Interviewer: The target is acetolactate synthase from Rhodobacterales, with this sequence: MKRALIAGAAIWAAPLAAAEIKAPSGQVVTLYEVVLEDETRMARFLFLAPGIAVTEEAGLSYGEVQADFPWLCEGVILPALSANAWSAAEVVIAMSDREVAFGERDSTATQFFEVFRIDEGTCVWAGF

The starting minibinder is: MTVAELEAEGVIIQRGAIGDDVVQVAAYAPEYNREAYYTVPVEDGEDQDEIFEKAANYAYEEIKRRA

Co-folded model of the target and the binder:
């Protein structure tokens, strides 16, 4: 039987807390879920990112927040993996304007995501 | 395959960057315990839904190839 990590709470998450993180784009994100996949050595980090919500007035576009992904990967996620003694070969970062649990779908949510390979303590864009 | 057909195969498909100058697909196939992600640039006038569907199919093929 497959052992997919299904996070509905912080069972698998470090107490990274609901601390707000101000990324280089100026947006504030909050980590709400971490899912570790032991078989594939993939770690998913799901962030609440209200600033990307599409509204009549504004929403940060993918291009405007694109640099936040490598910054989060190297500046937040790699330290978190180390602090929790978690092993991962790849990191998936998702930003969503509302909390969407891993394995669920919400077509009304605005989402951006990227994947990185961890190479000698750095995050290398893996793009697929 | 259409997105509905992919989902009938058990693939969880999410679309990112809707309304942006790129299209993103996230595909997770629980049966294979594998994921694949694509970010595809789109130009003015291109059909984003068509690009998303093609990217989703490519992601599923990659998942199956690596399983």
């Amino acid at each position: 039987m497959k052992r997919a990590l299904i996070a509905g709470a912080a069972i698998w998450a470090a107490p990274l807390a609901a601390a707000e993180i101000k990324a280089p784009s100026g947006q504030v994100v909050t980590l709400y879920e971490v899912v570790l996949e032991d078989e594939t050595r993939m770690a998913r980090f799901l962030f609440l990112a209200p600033g990307i919500a599409v509204t009549e007035e504004a929403g940060l576009s993918y291009g405007e927040v694109q640099a936040d992904f490598p910054w989060l990967c190297e500046g937040v996620i790699l330290p978190a993996l180390s602090a929790n003694a978690w092993s991962a070969a790849e990191v998936v970062i998702a930003m969503s304007d509302r909390e969407v649990a891993f394995g669920e779908r919400d077509s009304t949510a605005t989402q951006f995501f990227e994947v990185f390979r961890i190479d000698e303590g750095t995050c290398v864009w893996a793009g697929f | 395959m259409t997105v509905a057909e992919l989902e009938a195969e058990g693939v969880i498909i999410q679309r990112g960057a809707i309304g942006d100058d790129v299209v993103q697909v996230a595909a997770y196939a629980p049966e294979y315990n594998r994921e694949a992600y694509y970010t595809v640039p789109v130009e003015d006038g291109e059909d984003q839904d068509e690009i998303f569907e093609k990217a989703a199919n490519y992601a599923y093929e990659e998942i199956k190839r690596r399983a």

All structures and binding effects discussed here are inferred by computation, not observed.

What happens in the first trial, I12S+G16S+Q24F?

Designer: The binder's Ile12, in strand 1, rests on target Gly103, and its loop residue Gly16 grazes target Gln111 and Phe113. Its Gln24, in strand 2, lies against target Tyr62 and Phe113 and hydrogen-bonds to the latter's backbone. The combination is computed to be strongly unfavorable, with no reliable binding pose. Phenylalanine cannot make that hydrogen bond, but any of the three replacements could be responsible.

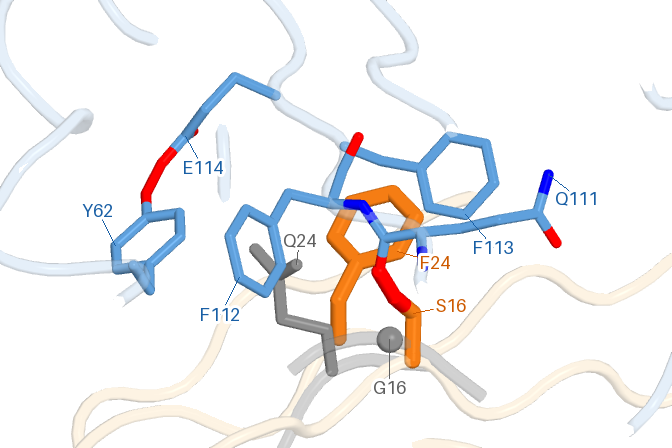
Q24F and G16S near target Tyr62 and Gln111 to Glu114, with old side chains gray, new ones orange and target residues blue. Each close-up shows one of several predicted models, with close polar atoms joined by dashes; the discussion ignores those that don't recur across predictions.

Interviewer: What does A17K do to the starting design?

Designer: The binder's Ala17 sits in a loop, pairing backbone to backbone with target Gln111 and touching Phe112. The predicted effect is strongly negative. The binder cannot be placed with confidence, which suggests that this version does not readily accommodate a long, charged side chain there.

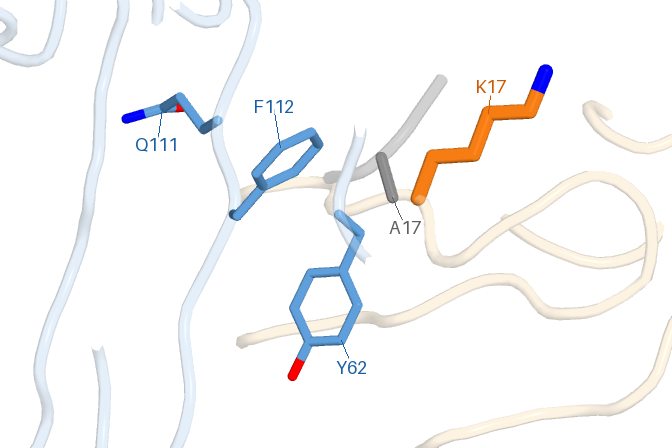
A17K beside target Tyr62, Gln111 and Phe112.

Interviewer: And A17V+V25Y+Y38M?

Designer: Besides Ala17, this changes the binder's Val25 in strand 2, which brushes target Phe113, and its Tyr38 in strand 3, which leans on target Phe128. The variant is far inferior by the score and has no dependable pose. Two side chains grow and another loses its ring, and their effects cannot be separated.

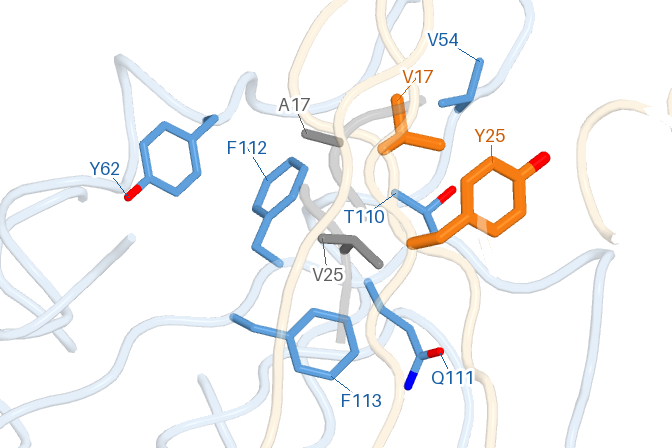
A17V and V25Y with target Val54, Tyr62 and Thr110 to Phe113.

Interviewer: How about Q48R?

Designer: The binder's Gln48, in helix 2, has no lasting contact with the target. Arginine is computed to be unfavorable, and the pose becomes uncertain. The contacts do not explain this result.

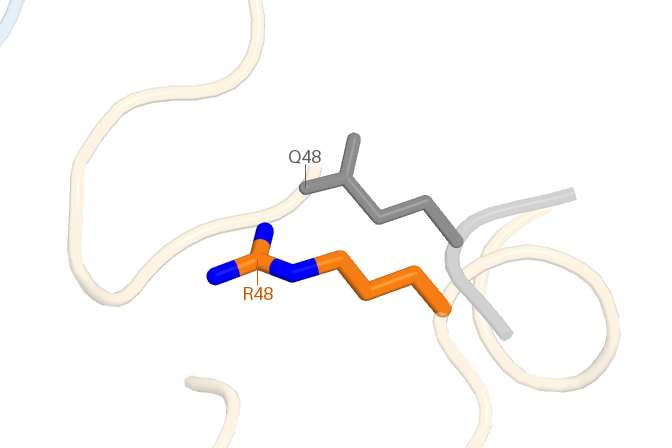
Q48R, with no target residue close enough to be drawn.

Interviewer: What about G16A alone?

Designer: The binder's Gly16 only skims target Gln111 and Phe113. The predicted effect is strongly negative, and no clear pose emerges. Glycine fits tight spaces and allows unusual backbone angles, so even a methyl group may disturb the neighboring backbone bond to target Gln111. The starting design remains the baseline.

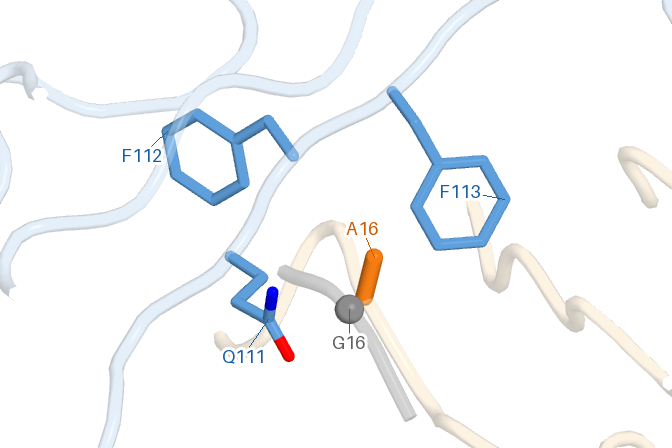
G16A next to target Gln111, Phe112 and Phe113.

Interviewer: How does D20Q fare?

Designer: The binder's loop residue Asp20 sits against target Ser61 and Tyr62 and hydrogen-bonds to the Tyr62 backbone. The replacement is computed to be favorable and enters the baseline. Gln20 keeps those contacts and also reaches target Phe112, so a longer, neutral side chain may suit this aromatic patch better.

Elsewhere, binder Thr39 gains a backbone hydrogen bond with target Gly127, and binder Arg66 a salt bridge with target Glu90. Packing is lost between binder Gln24 and target Tyr62, and between binder Tyr28 and target Phe102.

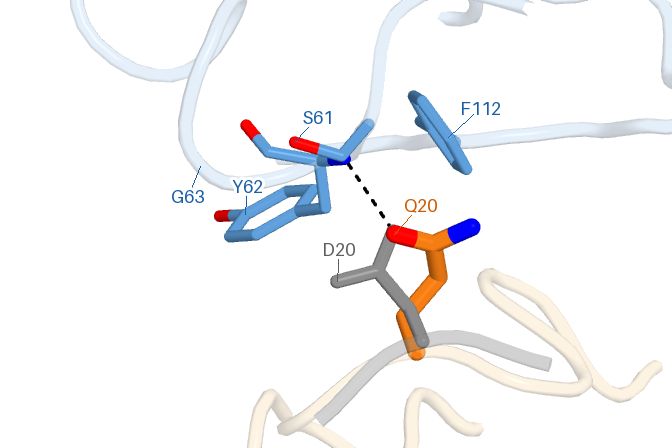
D20Q with target Ser61, Tyr62, Gly63 and Phe112.

Interviewer: What does V22L do to that baseline?

Designer: The binder's Val22, in strand 2, presses against target Tyr62. Leucine is far inferior by the score. It still meets Tyr62, and binder Ile12 and Tyr28 regain contact with target Gly103 and Phe102. However, binder Tyr37 leaves target Phe113, and binder Thr39 loses its hydrogen bonds to target Glu114 and Gly127. The longer side chain may shift the binder's sheet, loosening strand 3 from the target.

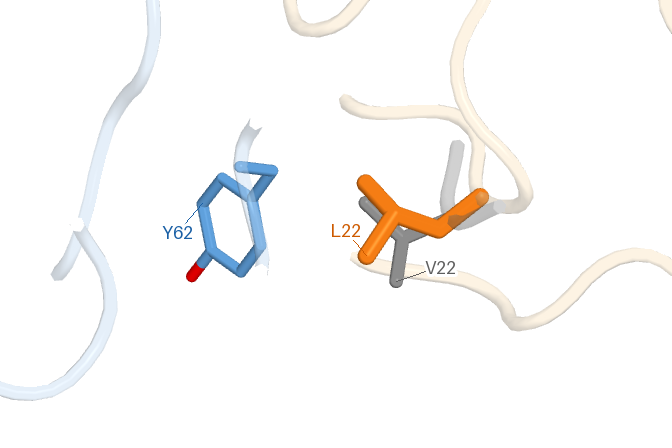
V22L against target Tyr62.

Interviewer: And the combination A17K+V22L+E35D?

Designer: The binder's Ala17 meets target Gln111 and Phe112, and its Val22 meets target Tyr62. Its Glu35, in strand 3, touches target Met42 and forms a salt bridge with Arg44. The predicted effect is strongly negative, without a trustworthy pose. A17K and V22L have each fared badly alone, so this says little about E35D.

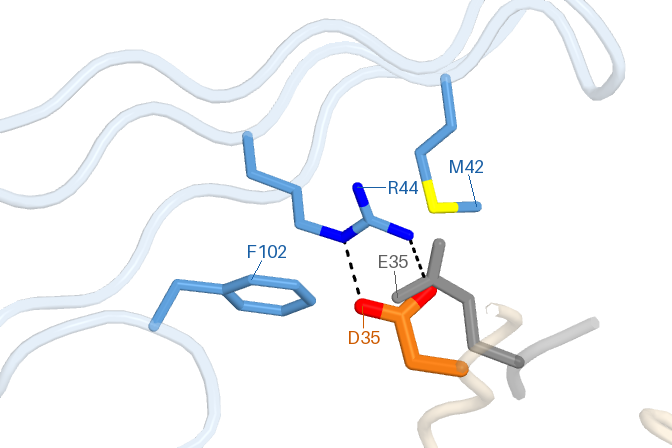
E35D near target Met42, Arg44 and Phe102.

Interviewer: What comes of I12V?

Designer: In this baseline, the binder's Ile12 has no persistent target contact. The predicted effect is about neutral, so isoleucine stays. Valine just grazes target Arg105, and trimming a carbon at the rim of the interface probably matters little.

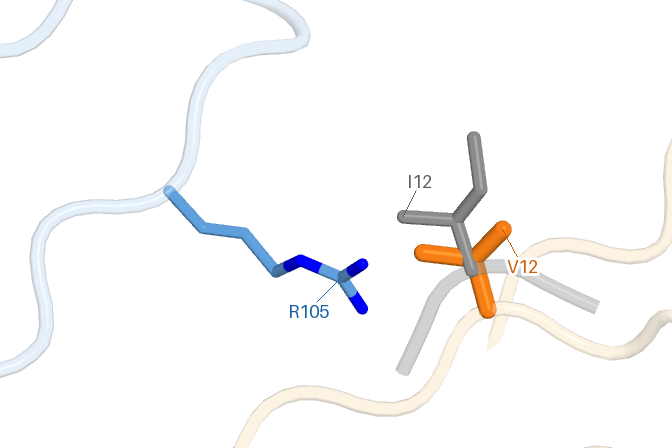
I12V beside target Arg105.

Interviewer: And E62K?

Designer: The binder's Glu62, in helix 2, also lacks a steady partner. The variant is roughly level by the score and is not kept. Lys62 hydrogen-bonds to the backbone of target Phe128, binder Tyr58 settles against that same residue, and binder Gln24 bonds to target Glu114. Additional contacts evidently do not guarantee better predicted binding.

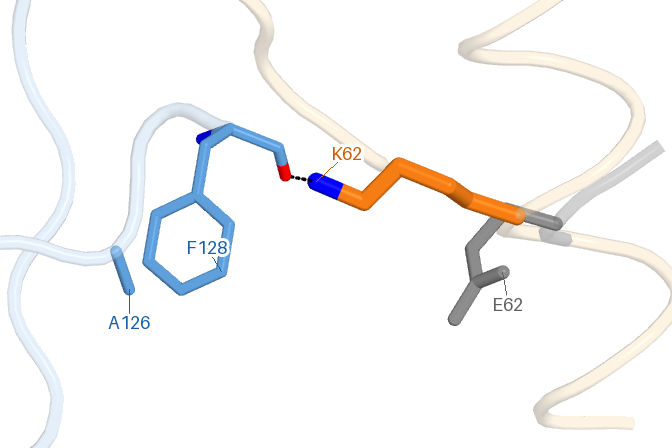
E62K with target Ala126 and Phe128.

Interviewer: What does A17K do on its own, with Gln20 in the binder?

Designer: The binder's Ala17 still pairs with target Gln111 and touches Phe112. Lysine is computed to be strongly unfavorable, again leaving the pose unresolved. D20Q is apparently not enough for the design to accommodate it.

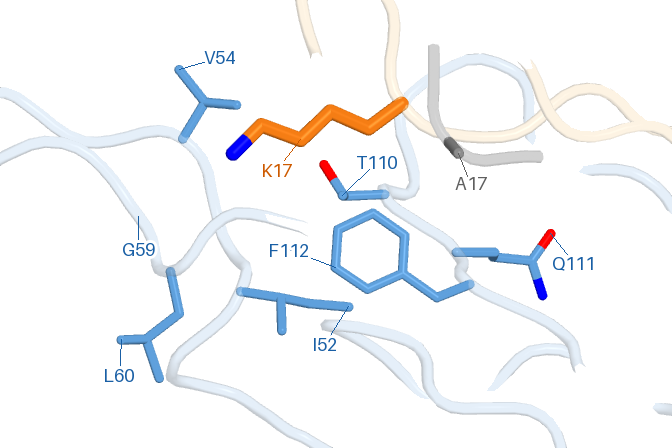
A17K among target Ile52, Val54, Gly59, Leu60 and Thr110 to Phe112.

Interviewer: How about E35D+Y38I+E62K?

Designer: The binder's Glu35 engages target Met42 and Arg44, its Tyr38 lies on target Phe128, and its Glu62 has no stable contact. The variant is superior by the score, and all three replacements join the baseline.

Asp35 keeps the salt bridge to target Arg44 but gives up Met42. Ile38 still meets target Phe128, and Lys62 hydrogen-bonds to the backbones of target Ala126 and Phe128. Binder Tyr58 also gains contact with Phe128, and binder Gln24 bonds to target Glu114. A compact hydrophobic residue and a lysine may fit the end of the target chain better together. E62K alone changes little, so at least one of the other replacements seems necessary, but neither is isolated.

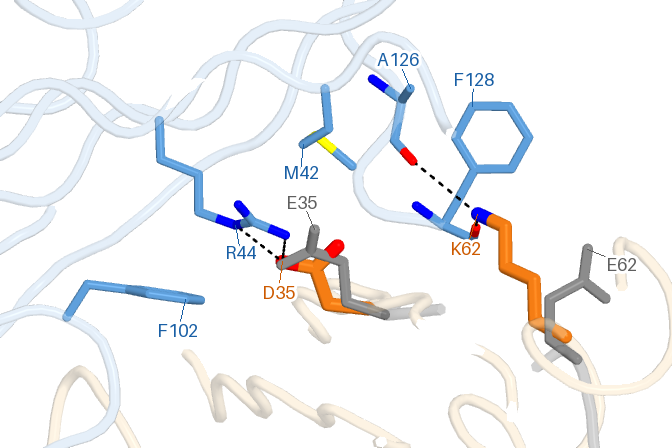
E35D and E62K with target Met42, Arg44, Phe102, Ala126 and Phe128.

Interviewer: What does A17K do on this baseline?

Designer: The binder's Ala17 has the same partners as before, target Gln111 and Phe112. The predicted effect is positive, and lysine is carried forward. Lys17 preserves both contacts, lies along target Thr110, and hydrogen-bonds to the backbones of target Ile52 and Leu60. Binder Gln24 also gains packing against target Tyr62 and Phe112.

Lysine's long chain can carry its amino group out to backbone carbonyls that alanine cannot reach. Since the same replacement fares badly without E35D+Y38I+E62K, I infer that those changes steady a pose in which this reach becomes useful.

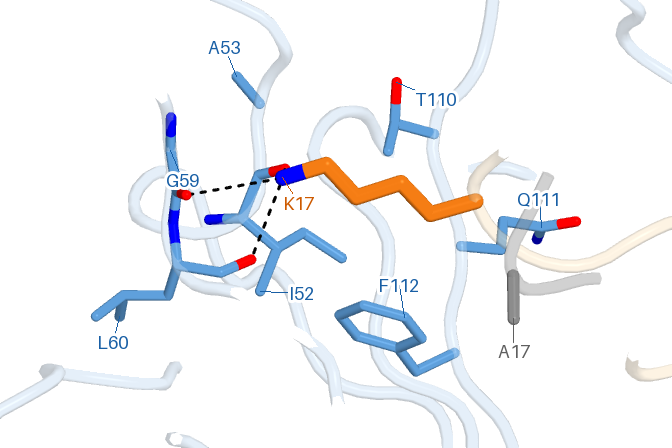
A17K among target Ile52, Ala53, Gly59, Leu60 and Thr110 to Phe112.

Interviewer: What happens with I13L+Q20D+V22K?

Designer: The binder's Ile13, in strand 1, lightly touches target Arg105. Its Gln20 contacts target Ser61, Tyr62 and Phe112, and its Val22 also rests on Tyr62. The set is computed to be strongly unfavorable and yields no credible pose. It undoes a helpful replacement and puts a charge at a hydrophobic contact. Both are plausible causes, though I13L cannot be ruled out.

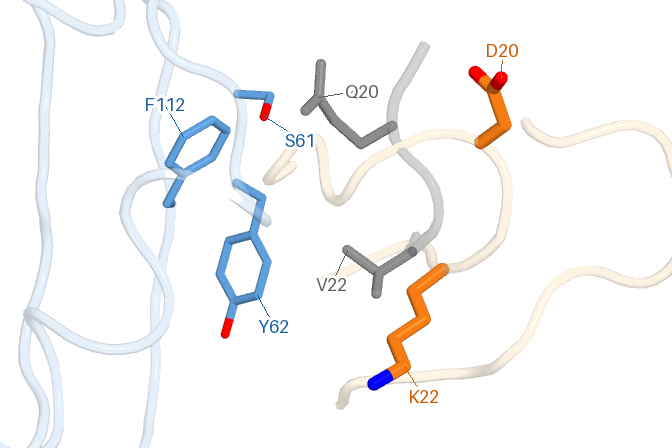
Q20D and V22K near target Ser61, Tyr62 and Phe112.

Interviewer: And Q24R?

Designer: The binder's Gln24 now nestles among target Tyr62, Phe112 and Phe113, hydrogen-bonding to the Phe113 backbone and to Glu114. Arginine is far inferior by the score, with no settled pose. It might in principle pair with target Glu114, but it is probably too large to reproduce glutamine's fit and bonding geometry.

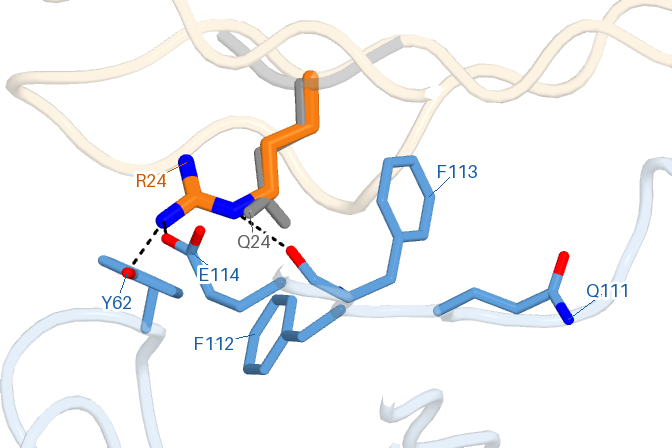
Q24R with target Tyr62 and Gln111 to Glu114.

Interviewer: How does T39N fare?

Designer: The binder's Thr39, in strand 3, hydrogen-bonds to target Glu114 and pairs backbone to backbone with Gly127. The predicted effect is strongly negative, and the binder's placement is uncertain. Asparagine is also polar, but it lacks threonine's strand-favoring branch near the backbone and places its bonding groups differently, which could upset both links.

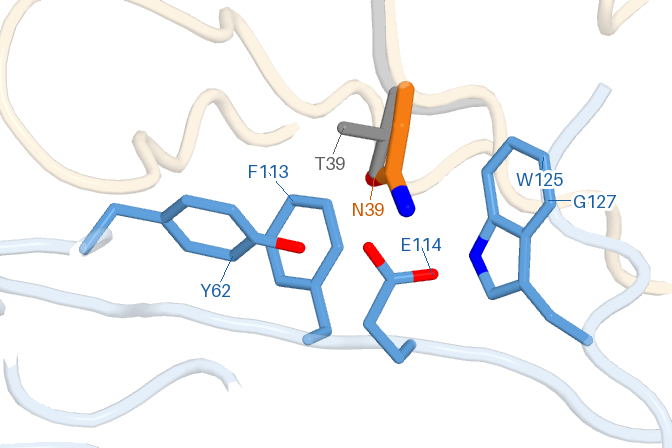
T39N, laid onto the earlier design's pose, with target Tyr62, Phe113, Glu114, Trp125 and Gly127.

Interviewer: What about V22I?

Designer: The binder's Val22 still sits against target Tyr62. Isoleucine is computed to be strongly unfavorable and gives no reliable pose. Like leucine, it adds just one carbon, so the two results suggest that space here is tight, whichever way the side chain branches.

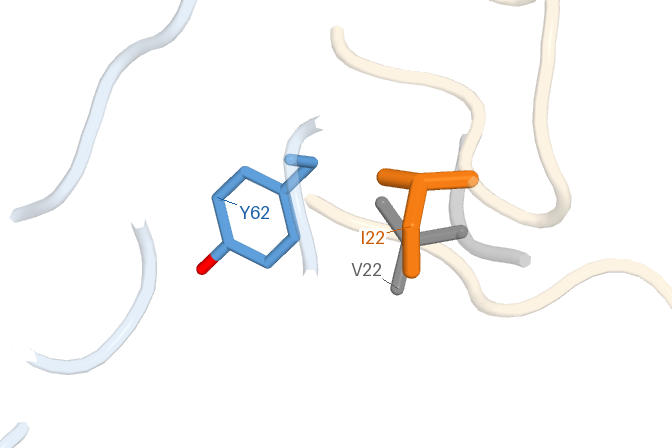
V22I against target Tyr62.

Interviewer: And I38H?

Designer: The binder's Ile38 makes a hydrophobic contact with target Phe128. Histidine is far inferior by the score, and the complex cannot be modelled confidently. Its polar ring may be a poorer partner for Phe128 than either isoleucine or the larger ring of the original tyrosine.

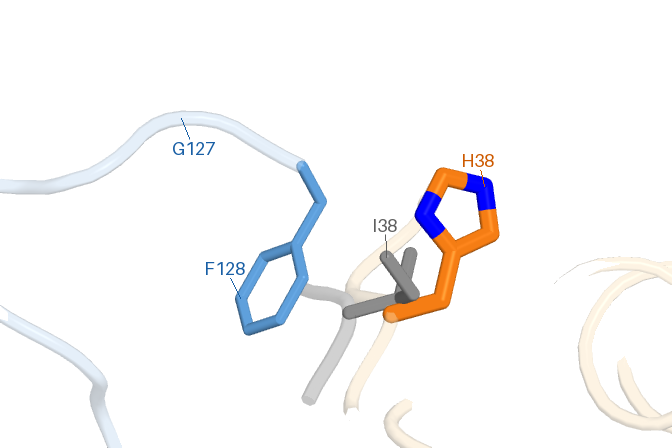
I38H beside target Gly127 and Phe128.

Interviewer: Which design is best overall?

Designer: The one carrying A17K+D20Q+E35D+Y38I+E62K. It is far superior to the start by the score, and its interface is predicted with confidence.

Its sequence is: MTVAELEAEGVIIQRGKIGQDVVQVAAYAPEYNRDAYITVPVEDGEDQDEIFEKAANYAYEKIKRRA

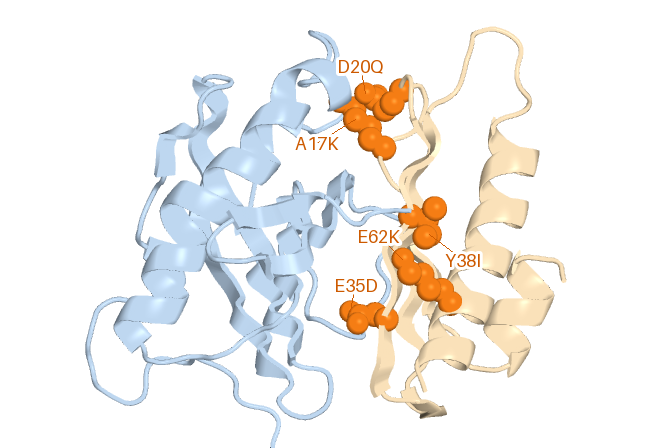
The whole final complex, with the target pale blue, the binder pale orange and side chains that differ from the start as orange spheres.

Interviewer: What does this target want from a binder?

Designer: The predictions favor a close fit around target Tyr62 and the strand from Gln111 to Val115. On the binder, that means glycine at 16, glutamines that both pack and hydrogen-bond at 20 and 24, and a small valine at 22. Binder Ala26 and Tyr37 cover target Phe113, with the tyrosine also reaching target Val92 and Val115.

At the end of the target chain, they favor the binder's hydrophobic Ile38 and Tyr58 against target Phe128, with its Thr39 and Lys62 bonding to the target backbone. Salt bridges complete the modelled interface, joining binder Glu7, Asp35 and Arg66 to target Arg105, Arg44 and Glu90, respectively. Lysine at binder position 17 is favored only once E35D+Y38I+E62K is present.

The predictions argue against extra bulk at binder positions 16, 22 and 24, histidine at 38 and asparagine at 39. Around target Tyr62 and Phe113, even one added carbon can carry a large cost in predicted binding.